Researcher: What surface of the target does this nanobody cover?

Modeller: Mostly two helices of 4a-hydroxytetrahydrobiopterin dehydratase from a Nitrospirota bacterium, along with a nearby strand, a loop and the C-terminus. All structures and binding changes here are computed predictions, not observations.

Researcher: The target sequence is: METAMDSGWIESGSAIEREFTFSSYLDGAKFAATVAEKAEEVAHHPDIVIGYKKVKIITTTHDRGDTVTQKDINLANEIDTLYQAG

The starting binder is: EVQLQASGGGLVQAGGSLRLSCAASGSSFTVLQMAWYRQSPGKERELVAKSSLKGITYADSVKGRFTISNDAAKNTVDLQMNSLKPEDTAVYYCNAIAFVRGPSGSTLENVWGQGTQVTVSS

A model of the two together, with the target as the first chain:
Amino acid sequence: METAMDSGWIESGSAIEREFTFSSYLDGAKFAATVAEKAEEVAHHPDIVIGYKKVKIITTTHDRGDTVTQKDINLANEIDTLYQAG
Amino acid sequence: EVQLQASGGGLVQAGGSLRLSCAASGSSFTVLQMAWYRQSPGKERELVAKSSLKGITYADSVKGRFTISNDAAKNTVDLQMNSLKPEDTAVYYCNAIAFVRGPSGSTLENVWGQGTQVTVSS
């Protein structure tokens, strides 16, 4: 049984995910693009799903059969920092 | 590097209006949040209005009189100040949180503009 973490990330199968909310669709898209830039910098890439005034981010490590690793935790922390600062 | 340029301050009679403007410029950045703060002599700097990813926030003392608006294409934020009171007299500062790409990685920067004086006479 997966439970929500204090940071708002939850485990879902072999990944962790979090949904972020925004005051506008465009603010969500801007956040998603910023996350993508950070992901490229650290060479670890999440799935980013842009919905209406919300963005869901899903991260796992694929190269060993999909599992959550420290790379995913580090990326999640970076993403949280970007959202909290905005 | 990111710089903020504020304009629009001045002297106005009570009941009047002023519009402040702030533009962010530089290279390789994304503005995540823009805000206006103000500071009167002997007092702490206080938030006036903020435009963030999560929405707009106003100080209670300015709600209904001040309106913040931004233009994402120009990286500008304006503060329309209506029904001004002598108590609004202060130096107004614009502020931004920016995601800045640099040679050794990206950073979050808290950037402040130069203050602009707003004086409201009775």

Numbering runs sequentially along each chain, with no antibody scheme. Taking the best design so far as the baseline, does the binder's L108A variant bind less well?

Modeller: Yes, it is predicted to bind far less well. Binder Leu108, in CDR3, rests against target Leu82 and Ala85. With alanine there is no reliable bound structure, perhaps because a methyl group cannot cover that hydrophobic patch.

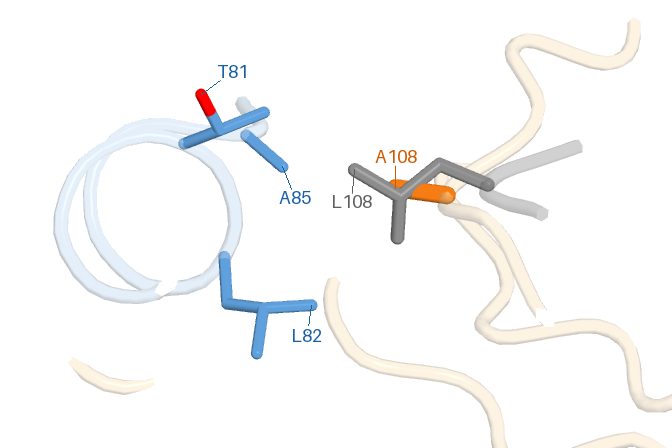
L108A is shown with the old side chain gray, the new one orange, and target Thr81, Leu82 and Ala85 blue. Dashes in these pictures mark polar contacts in a single prediction; only those that persist from model to model count as bonds in the text.

Researcher: I97L, S106G and L108Q together: good idea or bad idea for binding?

Modeller: Bad idea; predicted binding drops sharply. In the baseline's CDR3, Ile97 touches target Ala85, Ser106 hydrogen-bonds to target Glu41, and Leu108 covers the hydrophobic patch. The swaps reshape the first, remove the second's hydroxyl and make the third polar. The variant cannot be placed confidently, and any of them could be responsible.

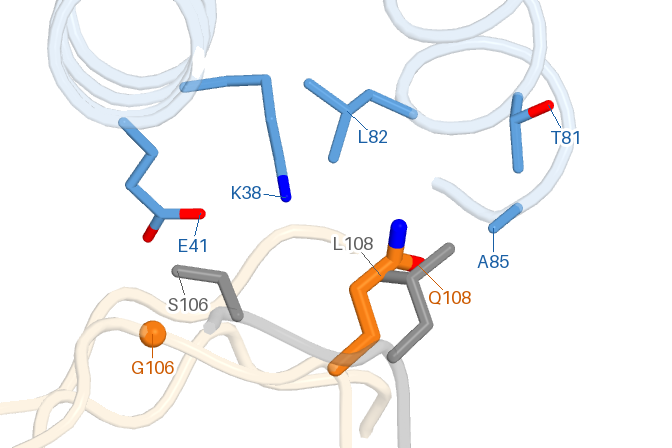
L108Q and S106G are shown with target Lys38, Glu41, Leu82 and Ala85.

Researcher: What happens to affinity when V31I and R101K are introduced?

Modeller: Predicted affinity falls steeply, with no dependable binding position. Binder Val31, in CDR1, hydrogen-bonds through its backbone to target Lys30, while Arg101, in CDR3, forms a salt bridge with target Glu37. Lysine keeps the charge but has a different reach, and isoleucine adds bulk. Either might disturb the fit.

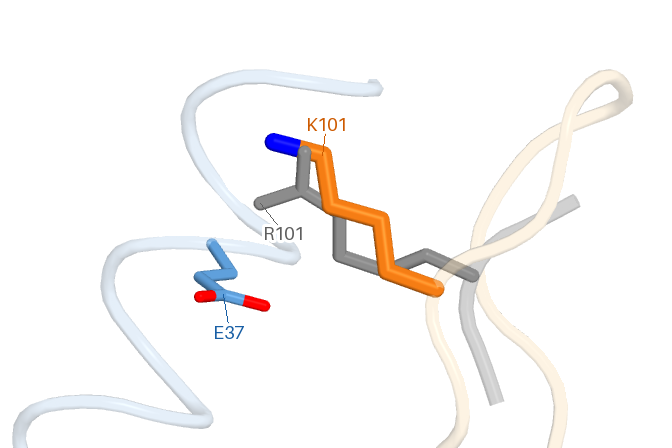
R101K is shown beside target Glu37.

Researcher: Does the variant with L32P, S52G and I97Q bind less well than the baseline?

Modeller: Yes, far less well in the prediction. Binder Leu32 and Ser52 only graze the target, while Ile97 meets target Ala85. Proline and glycine may alter the shapes of CDR1 and CDR2, and glutamine makes a nonpolar contact polar, but no trustworthy complex emerges to distinguish these explanations.

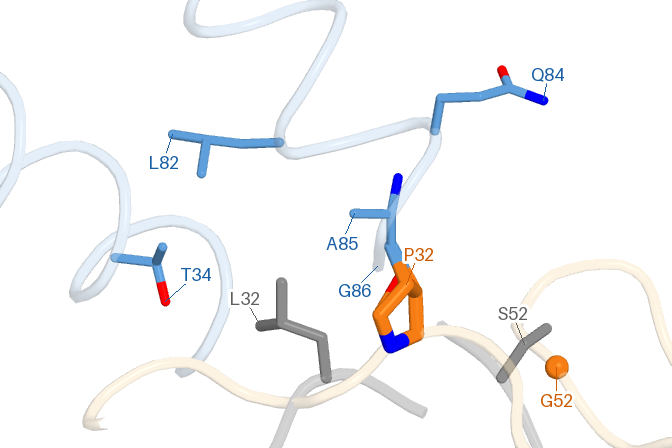
L32P and S52G are shown with target Thr34, Leu82 and Gly86.

Researcher: Is L108Y a good or bad idea?

Modeller: Bad; modelled binding drops heavily, and the binder's placement becomes uncertain. Tyrosine is larger than leucine and carries a hydroxyl. Since alanine also fares poorly, the patch at target Leu82 and Ala85 seems to prefer a medium-sized aliphatic side chain.

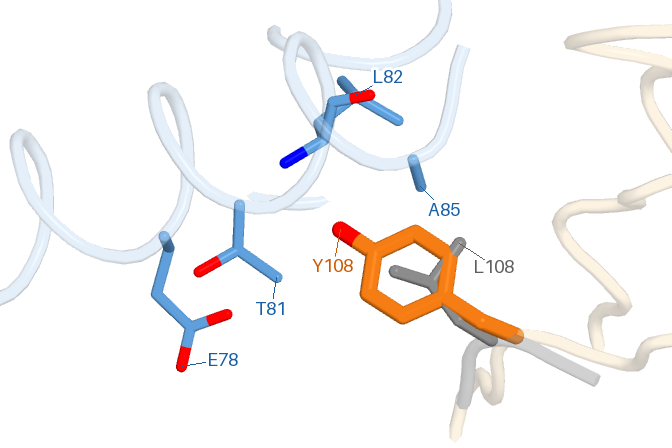
L108Y is shown with target Glu78, Thr81, Leu82 and Ala85.

Researcher: What does K54I do to affinity?

Modeller: Computed affinity falls a long way. Binder Lys54, in CDR2, lies against target Tyr83 and hydrogen-bonds to its backbone. Isoleucine's side chain cannot donate such a bond, which may matter, though there is no convincing complex to inspect.

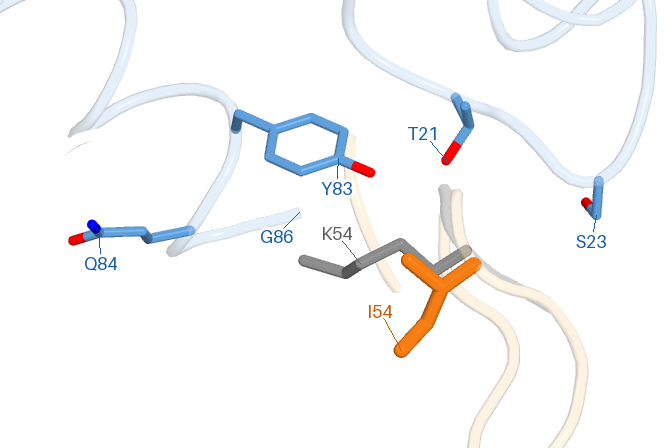
K54I is overlaid on the earlier design's pose, near target Ser23, Tyr83 and Gly86.

Researcher: Does V31G with S106D weaken binding?

Modeller: Yes, greatly, according to the prediction, and no clear binding position remains. Aspartate puts a negative charge where binder Ser106 bonds to target Glu41, so repulsion is plausible. Glycine might also loosen the binder backbone that bonds to target Lys30.

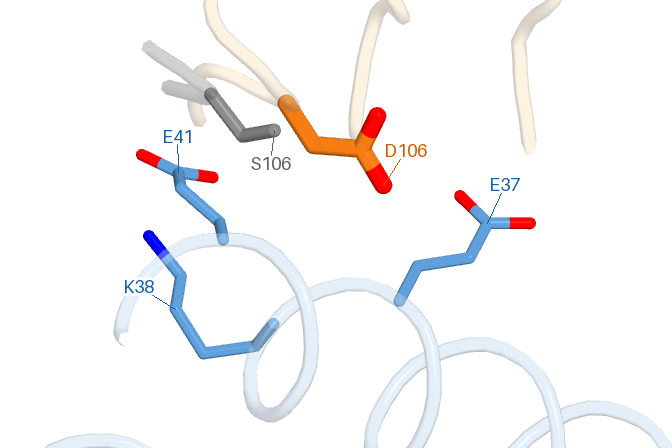
S106D is overlaid on the earlier design's pose, near target Glu37, Lys38 and Glu41.

Researcher: Q33R with K54H: good idea or bad?

Modeller: Good idea; predicted affinity rises, and this becomes the baseline. In CDR1, Arg33 lies against the target's terminal Gly86, as glutamine does. Binder His54 keeps lysine's packing and hydrogen bond with target Tyr83, while binder Leu108 loses touch with target Ala85. These contacts don't explain the gain, although arginine could suit the negative charge at the chain's end.

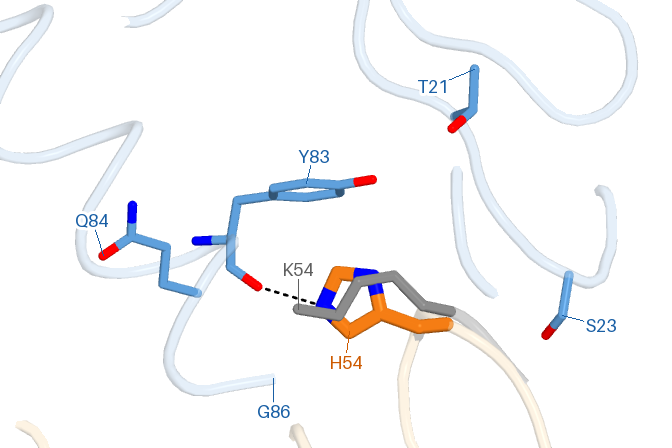
K54H is shown with target Ser23, Tyr83 and Gly86.

Researcher: What happens to affinity with R33S?

Modeller: It is predicted to fall sharply, leaving no reliable complex. Serine is probably too short to reach target Gly86 as arginine and glutamine do, and it also lacks arginine's charge.

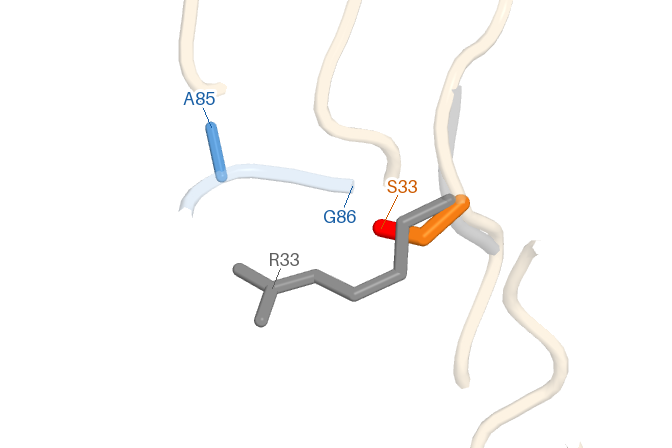
R33S is overlaid on the earlier design's pose, beside target Ala85 and Gly86.

Researcher: Does the G55H variant bind less well?

Modeller: Yes, predicted binding is weaker. Binder Gly55, in CDR2, brushes target Ser23, whereas histidine finds no lasting contact. A new contact between binder Ala72 and target Leu26 doesn't compensate. The loop may need glycine's small size or backbone freedom.

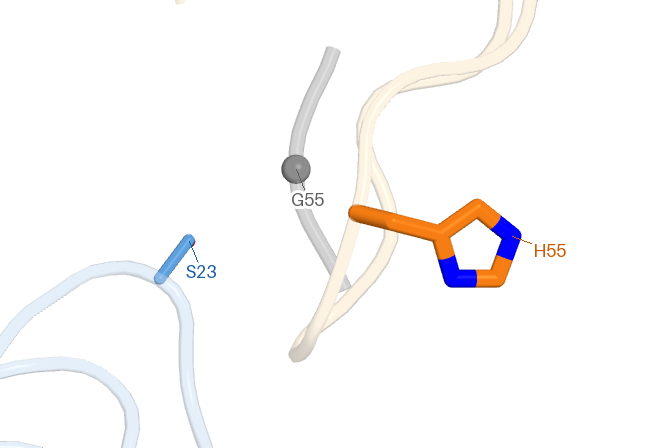
G55H is shown near target Ser23.

Researcher: Is T30S good or bad for binding?

Modeller: Bad; modelled binding drops. Binder Thr30, in CDR1, sits against target Lys30, but serine only skims target Thr34 and Glu37. Binder Ser106 also loses a hydrogen bond to target Lys38. Threonine's extra methyl group probably supplies useful packing.

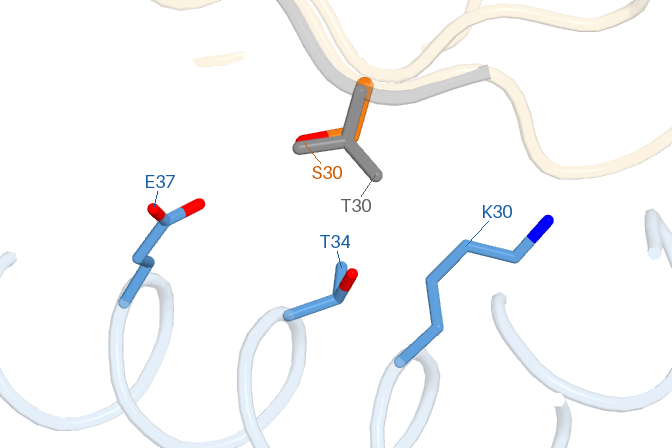
T30S is shown with target Lys30, Thr34 and Glu37.

Researcher: How does affinity respond to L53Y?

Modeller: Predicted affinity rises, and the swap joins the baseline. This CDR2 residue still contacts target Phe22, Asp27, Tyr83 and Gly86, keeps its backbone bond with target Ser23, and now reaches target Phe31. The ring seems to fill this aromatic pocket better. Binder Leu108 also regains target Ala85, although backbone hydrogen bonds from binder residue 53 to target Gly86 and from binder Val31 to target Lys30 disappear.

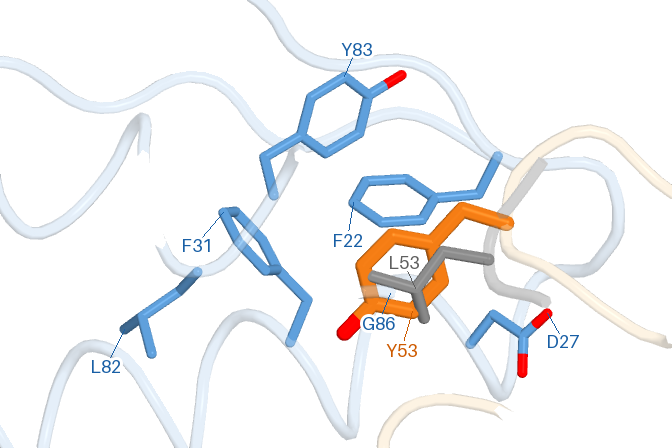
L53Y is shown among target Phe22, Asp27, Phe31, Tyr83 and Gly86.

Researcher: Does the variant with S52V and I97Y bind less well than this baseline?

Modeller: Yes, it is expected to bind far less well, and its placement is unresolved. Binder Ser52 lies at the edge of target Ser23, Asp27 and Gly86, and binder Ile97 meets target Ala85. Both swaps add bulk, so either might crowd the target's C-terminus.

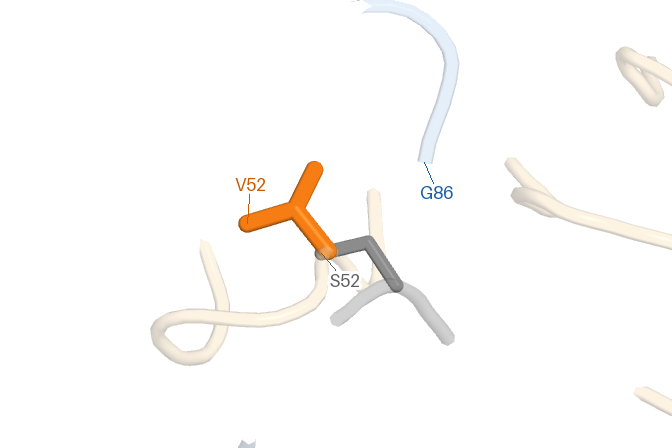
S52V is shown beside target Gly86.

Researcher: R33S, H54K and P103G together: good idea or bad?

Modeller: Bad; computed binding drops steeply, with no credible bound arrangement. The swaps replace the binder residues touching target Gly86 and Tyr83, plus a CDR3 proline with no stable contact. R33S is damaging alone in an earlier baseline, but its share here is unknown.

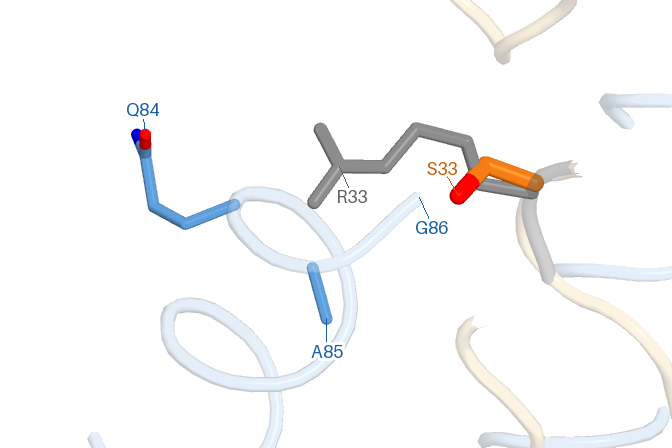
R33S is overlaid on the earlier design's pose, near target Gln84, Ala85 and Gly86.

Researcher: What happens with H54K alone?

Modeller: Predicted affinity falls sharply. Lysine keeps histidine's contact with target Tyr83 and adds target Gly86. Binder Ser52 also gains that glycine, and binder Tyr53 bonds to the backbone of target Leu82 and Tyr83, while binder Ala72 loses a backbone bond to target Lys30. The contacts don't account for so large a fall, but this variant isolates a preference for histidine in this baseline.

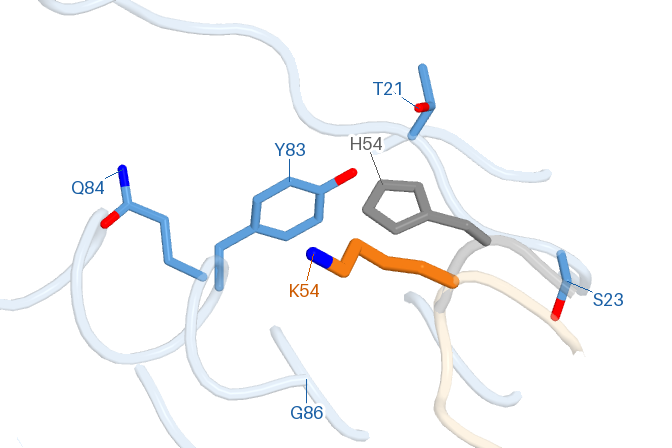
H54K is shown with target Ser23, Tyr83 and Gly86.

Researcher: Does the L32H variant bind less well?

Modeller: No, about as well in the prediction, so the baseline keeps leucine. Where leucine makes only glancing contact, histidine presses against target Lys30, Thr34 and Leu82 and hydrogen-bonds to that threonine. The backbone bond to target Lys30 shifts from binder Ala72 to Val31. However, binder Phe99 loses target Leu82, and binder Ser106 loses its bond to target Lys38, so gains and losses may cancel.

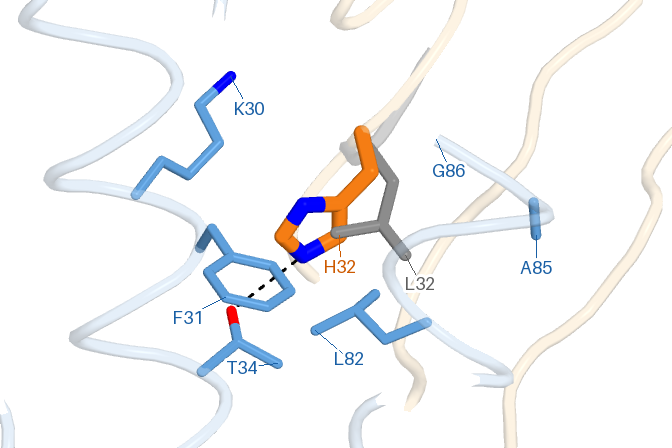
L32H is shown with target Lys30, Thr34 and Leu82.

Researcher: I56K: good idea or bad?

Modeller: Neither, really. Predicted binding holds about steady, and the swap is not kept. Neither side chain at this CDR2 position makes lasting contact with the target, which probably explains why a new charge is tolerated.

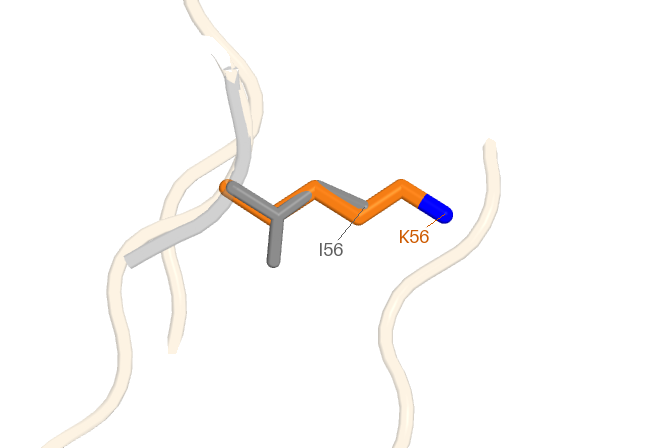
I56K is shown with no target residue close enough to draw.

Researcher: What happens to affinity with F99Y and L108Y?

Modeller: Modelled affinity falls. In CDR3, Phe99 contacts target Thr34, Glu37 and Leu82, but tyrosine retains only the threonine. Binder Tyr108 keeps leucine's partners, adds target Thr81 and bonds to the backbone of target Leu82, a residue that binder Leu32 now rests against too. Meanwhile, binder Arg101 loses its packing against target Glu37, and binder Ser106 its bond to target Lys38. The larger side chains may displace the loop, though their effects cannot be separated.

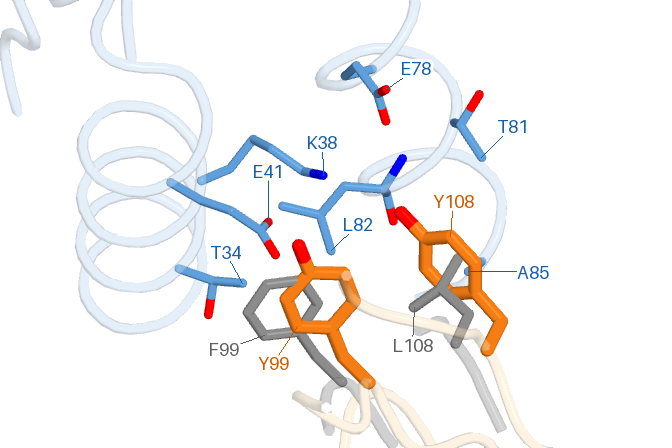
L108Y and F99Y are shown with target Thr34, Lys38, Thr81, Leu82 and Ala85.

Researcher: Does the variant with Y53F, I56K and T107S bind less well than the baseline?

Modeller: No, it is predicted to bind better, and all three swaps are kept. Binder Phe53 retains tyrosine's pocket contacts and backbone bond with target Ser23. Binder positions 56 and 107 have no persistent contact before or after, and the backbone bond to target Lys30 passes from binder Ala72 to Val31. Removing a hydroxyl from a largely nonpolar pocket might help, and I56K alone is neutral, but no variant isolates Y53F.

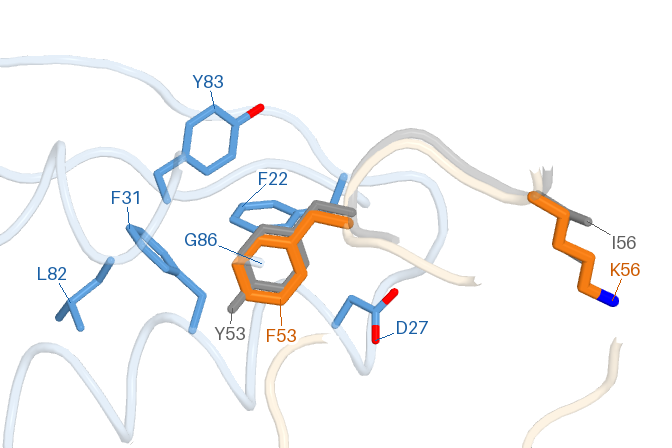
Y53F and I56K are shown with target Phe22, Asp27, Phe31 and Tyr83.

Researcher: Which design is best overall?

Modeller: That one, carrying Q33R, L53F, K54H, I56K and T107S relative to the start. Its predicted binding is far better than the starting design's, and its interface is modelled with confidence.

Its sequence is: EVQLQASGGGLVQAGGSLRLSCAASGSSFTVLRMAWYRQSPGKERELVAKSSFHGKTYADSVKGRFTISNDAAKNTVDLQMNSLKPEDTAVYYCNAIAFVRGPSGSSLENVWGQGTQVTVSS

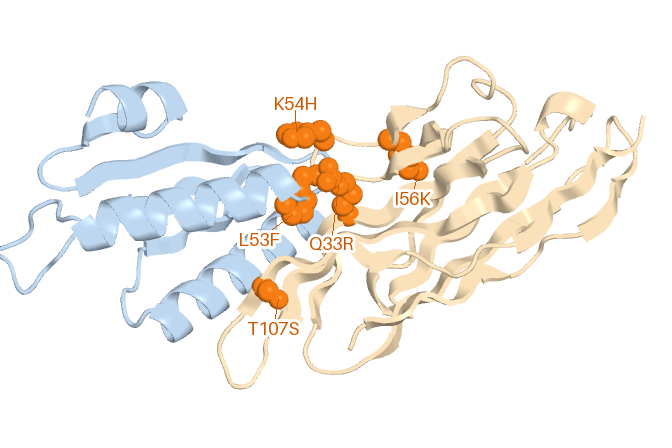
The final complex has the target in pale blue, the binder in pale orange, and side chains that differ from the start as orange spheres.

Researcher: What does this target want from a binder?

Modeller: The predictions favor an aromatic ring at binder position 53, among target Phe22, Phe31 and Tyr83, followed by histidine at 54 and glycine at 55. In CDR1, they favor threonine at 30 against target Lys30, and a long side chain such as arginine at 33, which in the final design touches target Gly86 and bonds to the backbone of target Ala85.

In CDR3, they favor keeping hydrophobic Ile97, Phe99 and Leu108 around target Leu82 and Ala85, with binder Arg101 paired to target Glu37 and binder Ser106 bonded to target Lys38 and Glu41. Of those binder positions, only 108 is changed alone, so the others are less certain.

They disfavor serine at binder positions 30 and 33, alanine or tyrosine at 108, and possibly an acidic side chain facing target Glu41. Extra contacts alone are a poor guide, since several variants gain them with no improvement in predicted binding.